Editing an antibody Fv against a Spiroplasma carrier domain protein

The target, a carrier domain-containing protein from Spiroplasma: MNIMEELKKVLKQRGISKTVDLNTNFKDLGLDSLDLMDLVILAEEKLSIRIPDDKLTEIKTLNDLVKIIDNLKK

The starting Fv, with heavy (HC) and light (LC) variable domains: VH: QVQLVESGGGVVQPGRSLRLSCAASGFTSSSDYMHWVRQAPGKGLEWVALISYDGSKIYYADSVKGRFTISRDNSKNTVYLQVNTLRAEDTALYYCARDESLLLPGKFSELDYWGQGTLVTVSS VL: QSVLTQPPSVSAAPGQMVTISCSGSSSKIGSYGISWYQHLPGTAPKLLIYDNKKRASGIPDRFSGSKSGTSVTLGITGLQTGDEADYYCGTFDYSIKGEVFGGGTKLTVL

The two are predicted to dock like this:
């Protein structure tokens, strides 16, 4: 839950001024794979988790990332 | 019909510099990543550098950091590699390659078009 | 930096099948997808397979990719003499924010 607000802060710092919901595709925000990996690394560090390698290519939206994180914390 | 043509290679002495060029045509997208990859004689492929379309993301292999500079001029559809302080181990065939996968979050490692390469020979 | 290990050479007769393995030194192999490139002497490298198993445009289905555990494999069936080439696996490595390639595998069709 707190990770959602941290991710939104990072997006805002990168000039994403529009309201970002869970289903907005990162591509539509002008983000690319390197931008995604910056977010993933932030999440791994903040939560002391390791996102599985085979999940990285499935991430298209903020919701995808959040669902992966939620499953790892169960 | 994507086409990439490298140029600017040659035979040079150690310590000298060259500017390699990669002219692109047939692209309809203006947001691709471009890479330089080299192959030394008798060796495998070695990644050298990448640059995003707007130049905001630039990364180098450790072996060339501080000596090589990648840049691009999108008005000419051309990517450059300034290779300074050349060493014998920089002798290689230098390819440029296009990467559309990095444009799309969650996509990686898809160098779908390559040029024929330009040869750099560093010889004393 | 990731290390991708390939056998240095493989060989088989025309019409037969080969596999070429690509394995990493860490659990990160395949996290960004493995691509396979064919490098025929005197030509540009050519993308065959990306994302571990997806065929690039125009690549015949006798080229295939598969993933098992920490290893990814290129399969070539119905070998032809024109398949003699060097084959490289490659992947993205976030720690350097760039590509890494295996050492290459020379395929000989005898």
């Amino acid at each position: 839950m707190n990770i959602m607000e941290e991710l939104k802060k990072v997006l805002k710092q990168r000039g994403i001024s529009k309201t970002v919901d869970l289903n907005t595709n990162f591509k539509d925000l002008g983000l690319d794979s390197l931008d995604l990996m910056d977010l993933v690394i932030l999440a791994e560090e903040k939560l002391s988790i390791r996102i599985p390698d085979d999940k990285l290519t499935e991430i298209k939206t903020l919701n995808d990332l959040v669902k992966i994180i939620d499953n790892l914390k169960k | 019909q994507v086409q990439l043509v490298e140029s600017g290679g040659g035979v040079v002495q150690p310590g000298r510099s060259l500017r390699l060029s990669c002219a692109a045509s047939g692209f309809t997208s203006s947001s691709d990543y471009m890479h330089w990859v080299r192959q030394a004689p008798g060796k495998g492929l070695e990644w050298v550098a990448l640059i995003s379309y707007d130049g905001s993301k630039i990364y180098y292999a450790d072996s060339v950091k501080g000596r090589f500079t990648i840049s691009r001029d999108n008005s000419k559809n051309t990517v450059y590699l300034q290779v300074n302080t050349l060493r014998a181990e920089d002798t290689a065939l230098y390819y440029c390659a296009r990467d559309e996968s990095l444009l799309l979050p969650g996509k990686f490692s898809e160098l779908d078009y390559w040029g024929q390469g330009t040869l750099v020979t560093v010889s004393s | 930096q990731s290390v991708l290990t390939q056998p240095p050479s493989v060989s088989a007769a025309p019409g037969q099948m080969v596999t070429i393995s690509c394995s990493g030194s860490s659990s990160k192999i395949g996290s960004y997808g493995i691509s396979w490139y064919q490098h025929l002497p005197g030509t540009a490298p050519k993308l065959l397979i990306y994302d571990n198993k997806k065929r690039a445009s125009g690549i015949p289905d006798r080229f295939s990719g598969s993933k098992s555990g920490t290893s990814v494999t290129l399969g070539i069936t119905g070998l032809q003499t024109g398949d003699e080439a060097d084959y490289y696996c490659g992947t993205f490595d976030y720690s350097i924010k760039g590509e890494v390639f295996g050492g290459g595998t020379k395929l000989t069709v005898l």

Numbering runs sequentially along each chain, and residues without an HC or LC label belong to the target. The site centers on D32 and the helix after it, where hydrophobic L34, M37 and I41 lie among polar S33 and acidic D35 and D38. The HC loops initially cover the start of this helix and nearby F26 and K27, while the LC reaches along it and across to R50, D53 and L56. Nothing here is measured: all structures and effects on binding are model predictions.

The first candidate, HC L102K, changes a CDR-H3 residue whose backbone hydrogen-bonds to that of S33. The modelled interface is about as good as before. Lysine keeps the bond and packs on L34, while HC L104 loses its bond to S33. A bond between backbones can plausibly survive a new side chain. The starting Fv remains the working design.

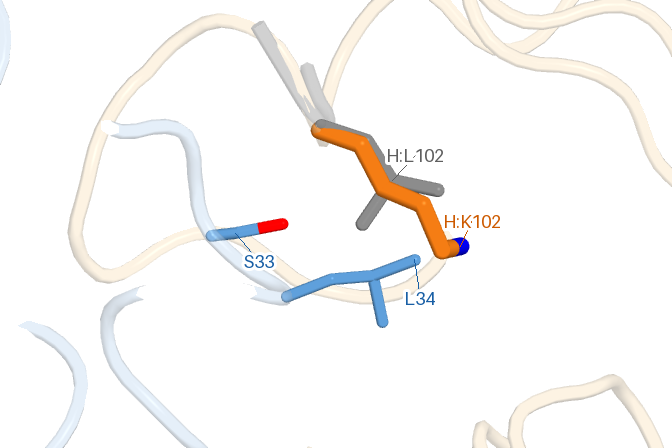
HC L102K beside S33 and L34, with the old side chain gray, the new one orange and target residues blue. Here and below, any dashes link polar atoms that lie close in one sampled model; a bond that most other predictions lack is treated as absent in the text.

HC Y59F removes the hydroxyl from a CDR-H2 ring that rests on L34. Predicted affinity holds level, and the edit is not kept. Phenylalanine covers L34 too, which suggests that the hydroxyl adds little.

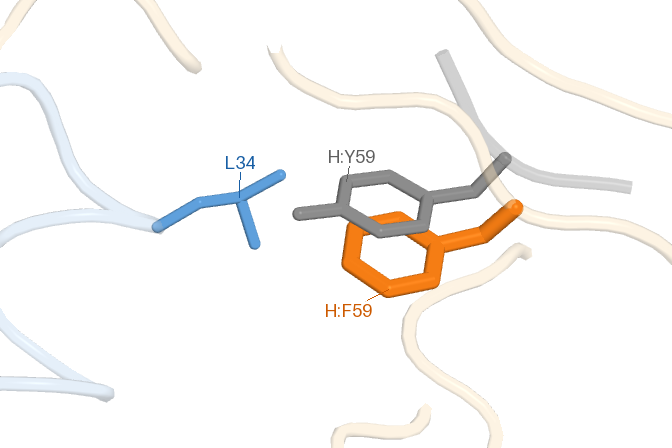
HC Y59F with target L34.

The next candidate combines HC L102P with LC K28Y/K97S. HC L102 bonds to S33, LC K28 lies near the like charge of R50, and LC K97 grazes D38. It scores below the working design and is dropped. The model cannot place it reliably, so no contacts can be read. Proline lacks an amide hydrogen and may disturb the loop, but the edits cannot be separated.

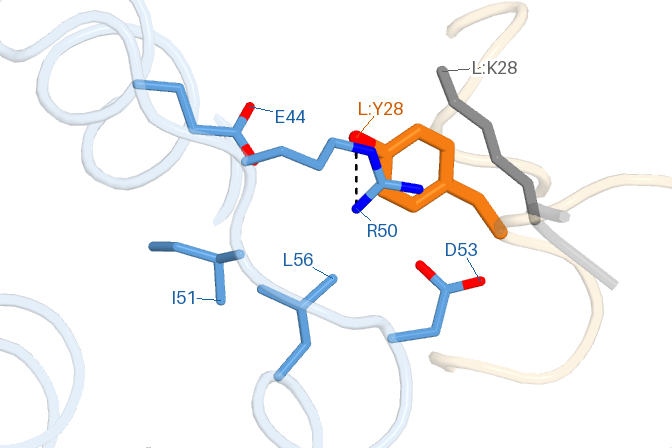
LC K28Y with target E44, R50, I51, D53 and L56.

HC K57L/G106D comes with LC Y94R. HC K57 forms salt bridges with D32 and D35 and touches L34, the HC G106 backbone bonds to S33, and LC Y94 lies on M37 and I41 while bonding to D38. The calculation strongly disfavors this candidate, which is discarded. Its binding mode is uncertain. Removing a positive charge and adding a negative one near an acidic patch could hurt, as could losing the ring.

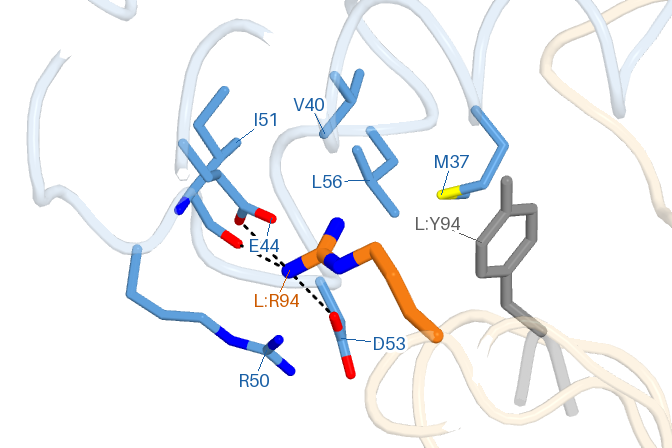
LC Y94R with target residues including M37, V40 and E44.

HC L102N with LC D51T/Y94F revisits the S33 backbone partner and the ring on M37 and I41; LC D51 has no lasting target contact. Predicted affinity is about the same, and the working design stands. In a shifted pose, asparagine only brushes S33, while phenylalanine gives up the D38 bond but packs on L34, M37 and I41. A ring without a hydroxyl seems acceptable here, at least in this combination.

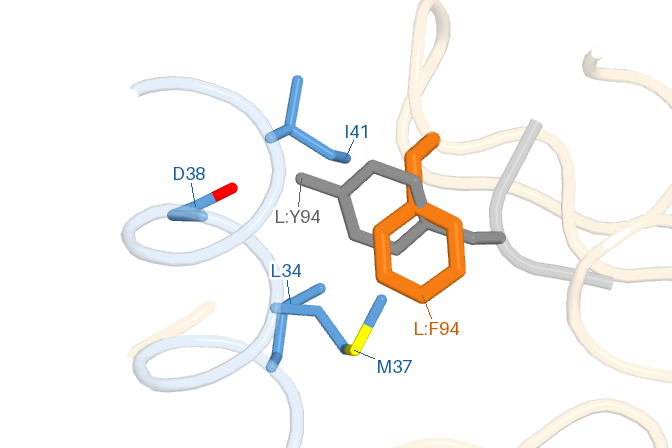
LC Y94F with target L34, M37, D38 and I41.

LC S31N lengthens a CDR-L1 residue that sits against D53. The calculation shows no real preference, so serine stays. Asparagine adds a hydrogen bond to D53, perhaps worth little more than the bonds to water it replaces.

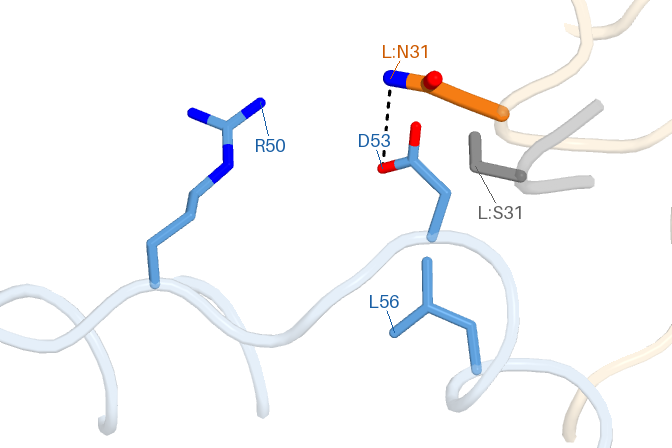
LC S31N with target R50, D53 and L56.

HC P105W replaces a CDR-H3 proline nestled against F26, K27, L31 and D32. It scores level with the working design and is set aside. Tryptophan leaves K27, reaches D35, L36 and I59, and bonds to the I59 backbone. The wider coverage may be offset by losing proline's rigidity.

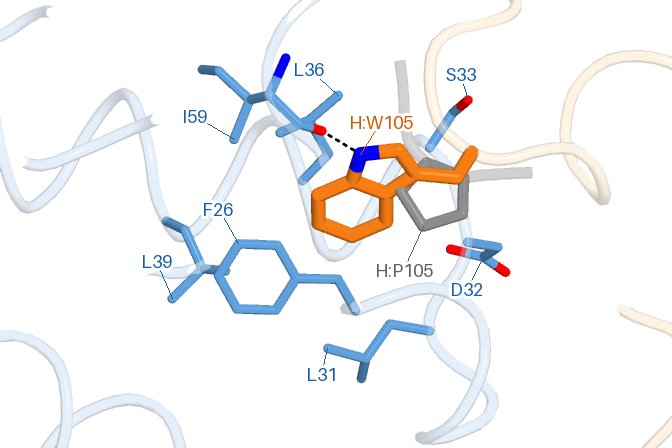
HC P105W with target residues including F26, L31, L36 and I59.

HC L104K changes a residue that packs on K27 and bonds to S33 through its backbone. The modelled interface improves, and this becomes the working design. Lysine keeps the bond and leaves K27, so the contacts do not explain the gain. A positive charge may suit the generally acidic surroundings.

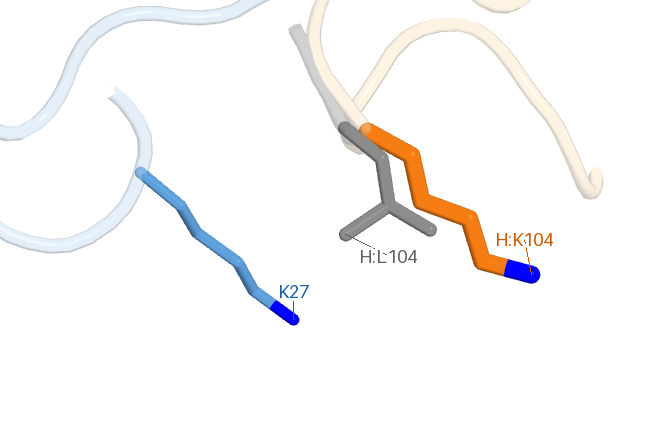
HC L104K with target K27.

In HC L103A with LC I34V/S95T, the HC leucine skims L31 and D32, and neither LC residue holds a target contact. Predicted affinity rises, and all three edits are carried forward. Alanine touches the target only lightly, but HC L102 now packs on L34 and HC F108 on L56, while HC K104 and HC G106 lose their bonds to S33. The loops may settle differently, though no single edit can be credited.

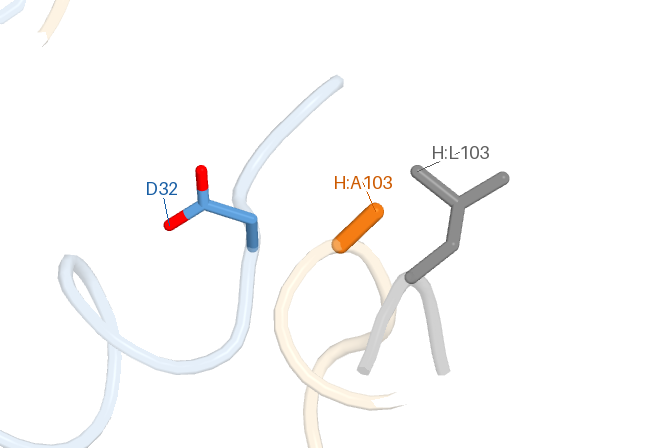
HC L103A with target D32.

HC Y33K is tried with LC S27K/S31R. HC Y33, in CDR-H1, bonds to D32 and packs on D32 and L34; LC S27 grazes R50, and LC S31 now bonds to R50 and D53. The modelled interface deteriorates, and none of the edits is kept. The pose shifts, HC K33 makes only glancing contact, LC K27 makes no steady one, and HC L102 loses its hold on S33 and L34. LC R31 does form salt bridges with E44 and D53, so the lost tyrosine contacts are a plausible but unproven cause.

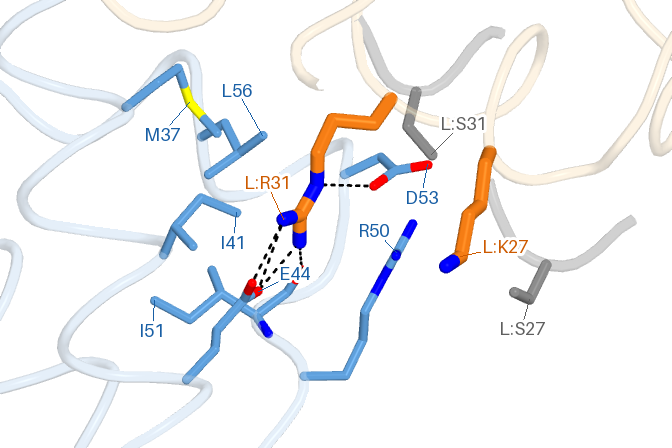
LC S31R/S27K with target residues including E44, R50 and D53.

HC S101E/E110Y with LC G98I alters peripheral positions: HC S101 just brushes S33, and the others have no stable contact. The calculation favors this candidate, and it becomes the working design. The new side chains engage the target no more than the old. Elsewhere HC P105 gains L36 and LC Y32 bonds to R50, while LC S31 loses its bond to D53. The benefit may be indirect, through loop shape.

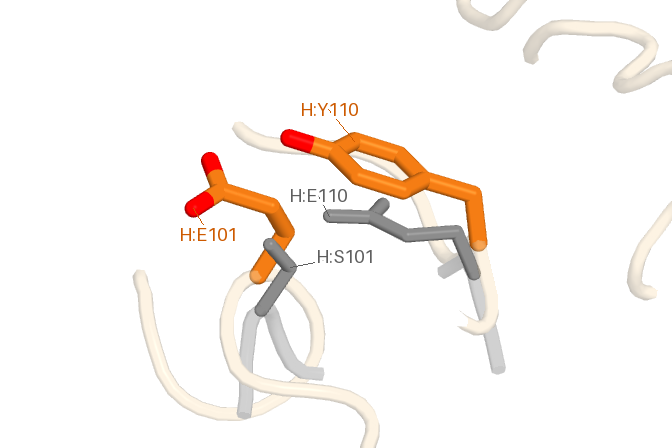
HC S101E/E110Y, with no target residue near enough to be drawn.

LC S31R is now made alone, replacing a serine that bonds to R50. Predicted affinity rises, and the edit is adopted. Arginine forms salt bridges with E44 and D53, bonds to the I51 backbone and packs on R50, D53 and L56. Its reach and pairing with the acids apparently outweigh the nearby charge of R50. This points to HC Y33K or LC S27K as the earlier liability, although the background has since changed.

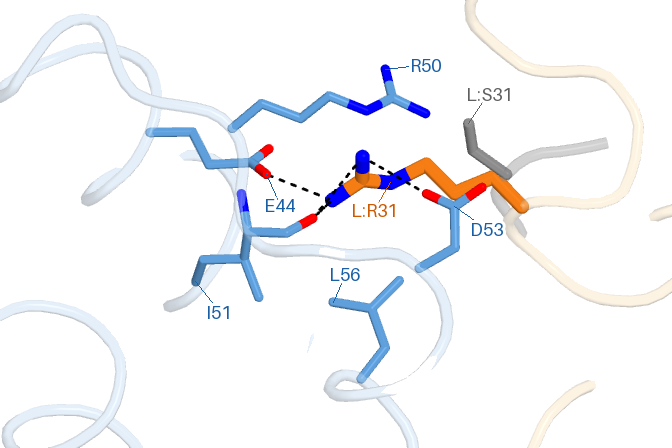
LC S31R with target E44, R50, I51, D53 and L56.

HC L102T replaces the leucine that now both bonds to the S33 backbone and packs on L34. It scores below the working design, so leucine stays. Threonine loses both interactions, and HC Y59 also leaves L34. Leucine and lysine can reach L34, whereas threonine may be too short. Yet asparagine was tolerated alongside other edits, so the cost probably depends on context.

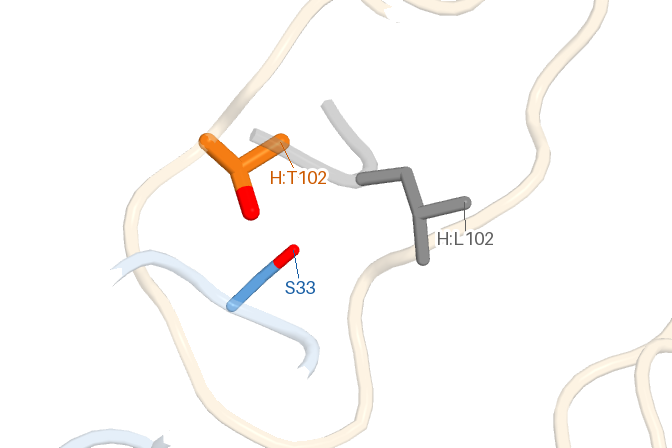
HC L102T with target S33, the old binder overlaid on the new pose.

LC Y94R alone replaces a CDR-L3 ring that now bonds to S33 and packs on S33, L34 and M37. Predicted affinity falls sharply, and the edit is rejected. Arginine retains only M37, a contact that LC Y32 loses. Given the tolerance of phenylalanine, this hydrophobic patch seems to prefer an aromatic ring to a flexible, charged chain.

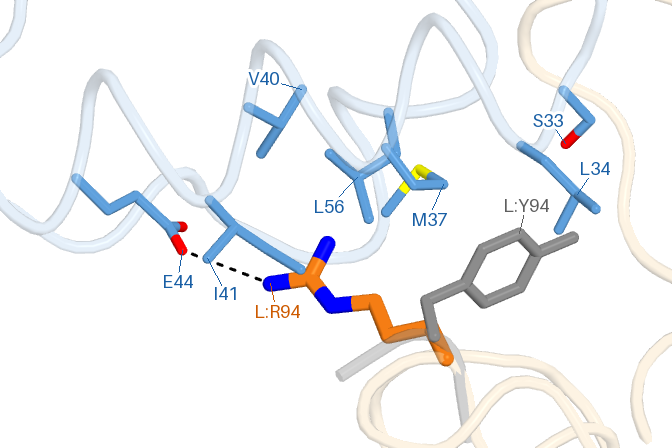
LC Y94R with target residues including S33, L34, M37 and I41.

HC A103L with LC R31S/A56P reverses two earlier edits and adds a proline. HC A103 skims L31, D32 and S33, LC R31 bridges E44 and D53, and LC A56 has no settled contact. The modelled interface deteriorates, and the working design is retained. Leucine merely brushes S33, and serine makes only a backbone bond to R50. Losing the salt bridges probably contributes, since arginine helped on its own.

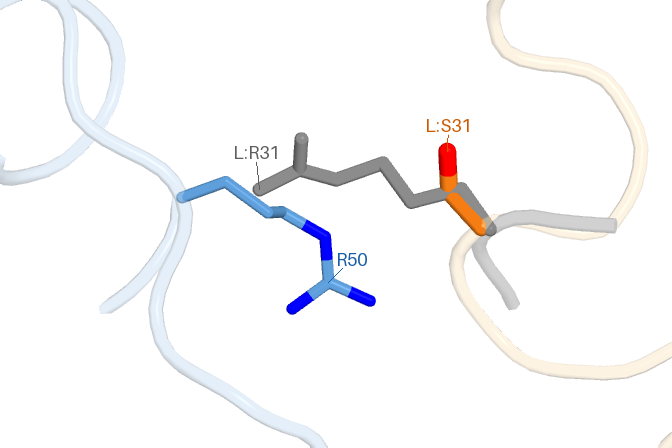
LC R31S with target R50, the old binder overlaid on the new pose.

The best design carries HC S101E/L103A/L104K/E110Y and LC S31R/I34V/S95T/G98I. It scores far above the starting Fv, with a moderately confident predicted interface.

Its sequence: VH: QVQLVESGGGVVQPGRSLRLSCAASGFTSSSDYMHWVRQAPGKGLEWVALISYDGSKIYYADSVKGRFTISRDNSKNTVYLQVNTLRAEDTALYYCARDEELAKPGKFSYLDYWGQGTLVTVSS VL: QSVLTQPPSVSAAPGQMVTISCSGSSSKIGRYGVSWYQHLPGTAPKLLIYDNKKRASGIPDRFSGSKSGTSVTLGITGLQTGDEADYYCGTFDYTIKIEVFGGGTKLTVL

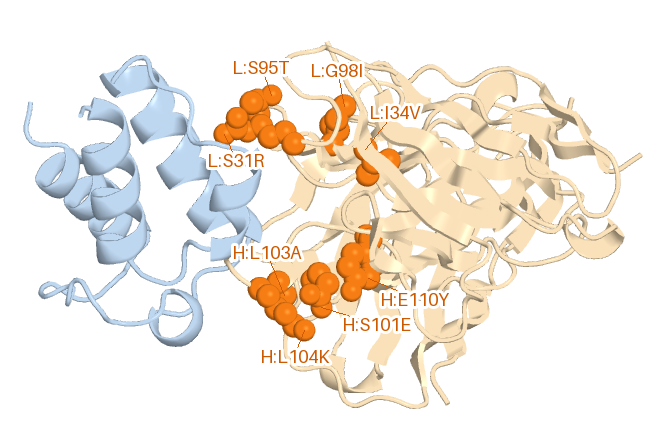
The final complex, with the target pale blue, the binder pale orange and side chains that differ from the start as orange spheres.

For this target, the predictions favor aromatic and aliphatic cover over L34 and M37, with positive charges at the surrounding acids. The clearest preferences are a ring at LC 94 and arginine at LC 31, reaching E44 and D53. Lysine is preferred to leucine at HC 104, for reasons the contacts leave open. The best model also places HC Y33 on D32 and L34, HC K57 by D32 and D35, and LC K97 by D38, though none was edited alone. HC 102 suits a side chain that reaches L34 while its backbone bonds to S33, HC 59 accepts tyrosine or phenylalanine, and HC 105 accepts proline or tryptophan against F26 and L31. The calculations argue against arginine at LC 94, threonine at HC 102 and, less certainly, proline at HC 102 or replacing HC Y33 or HC K57.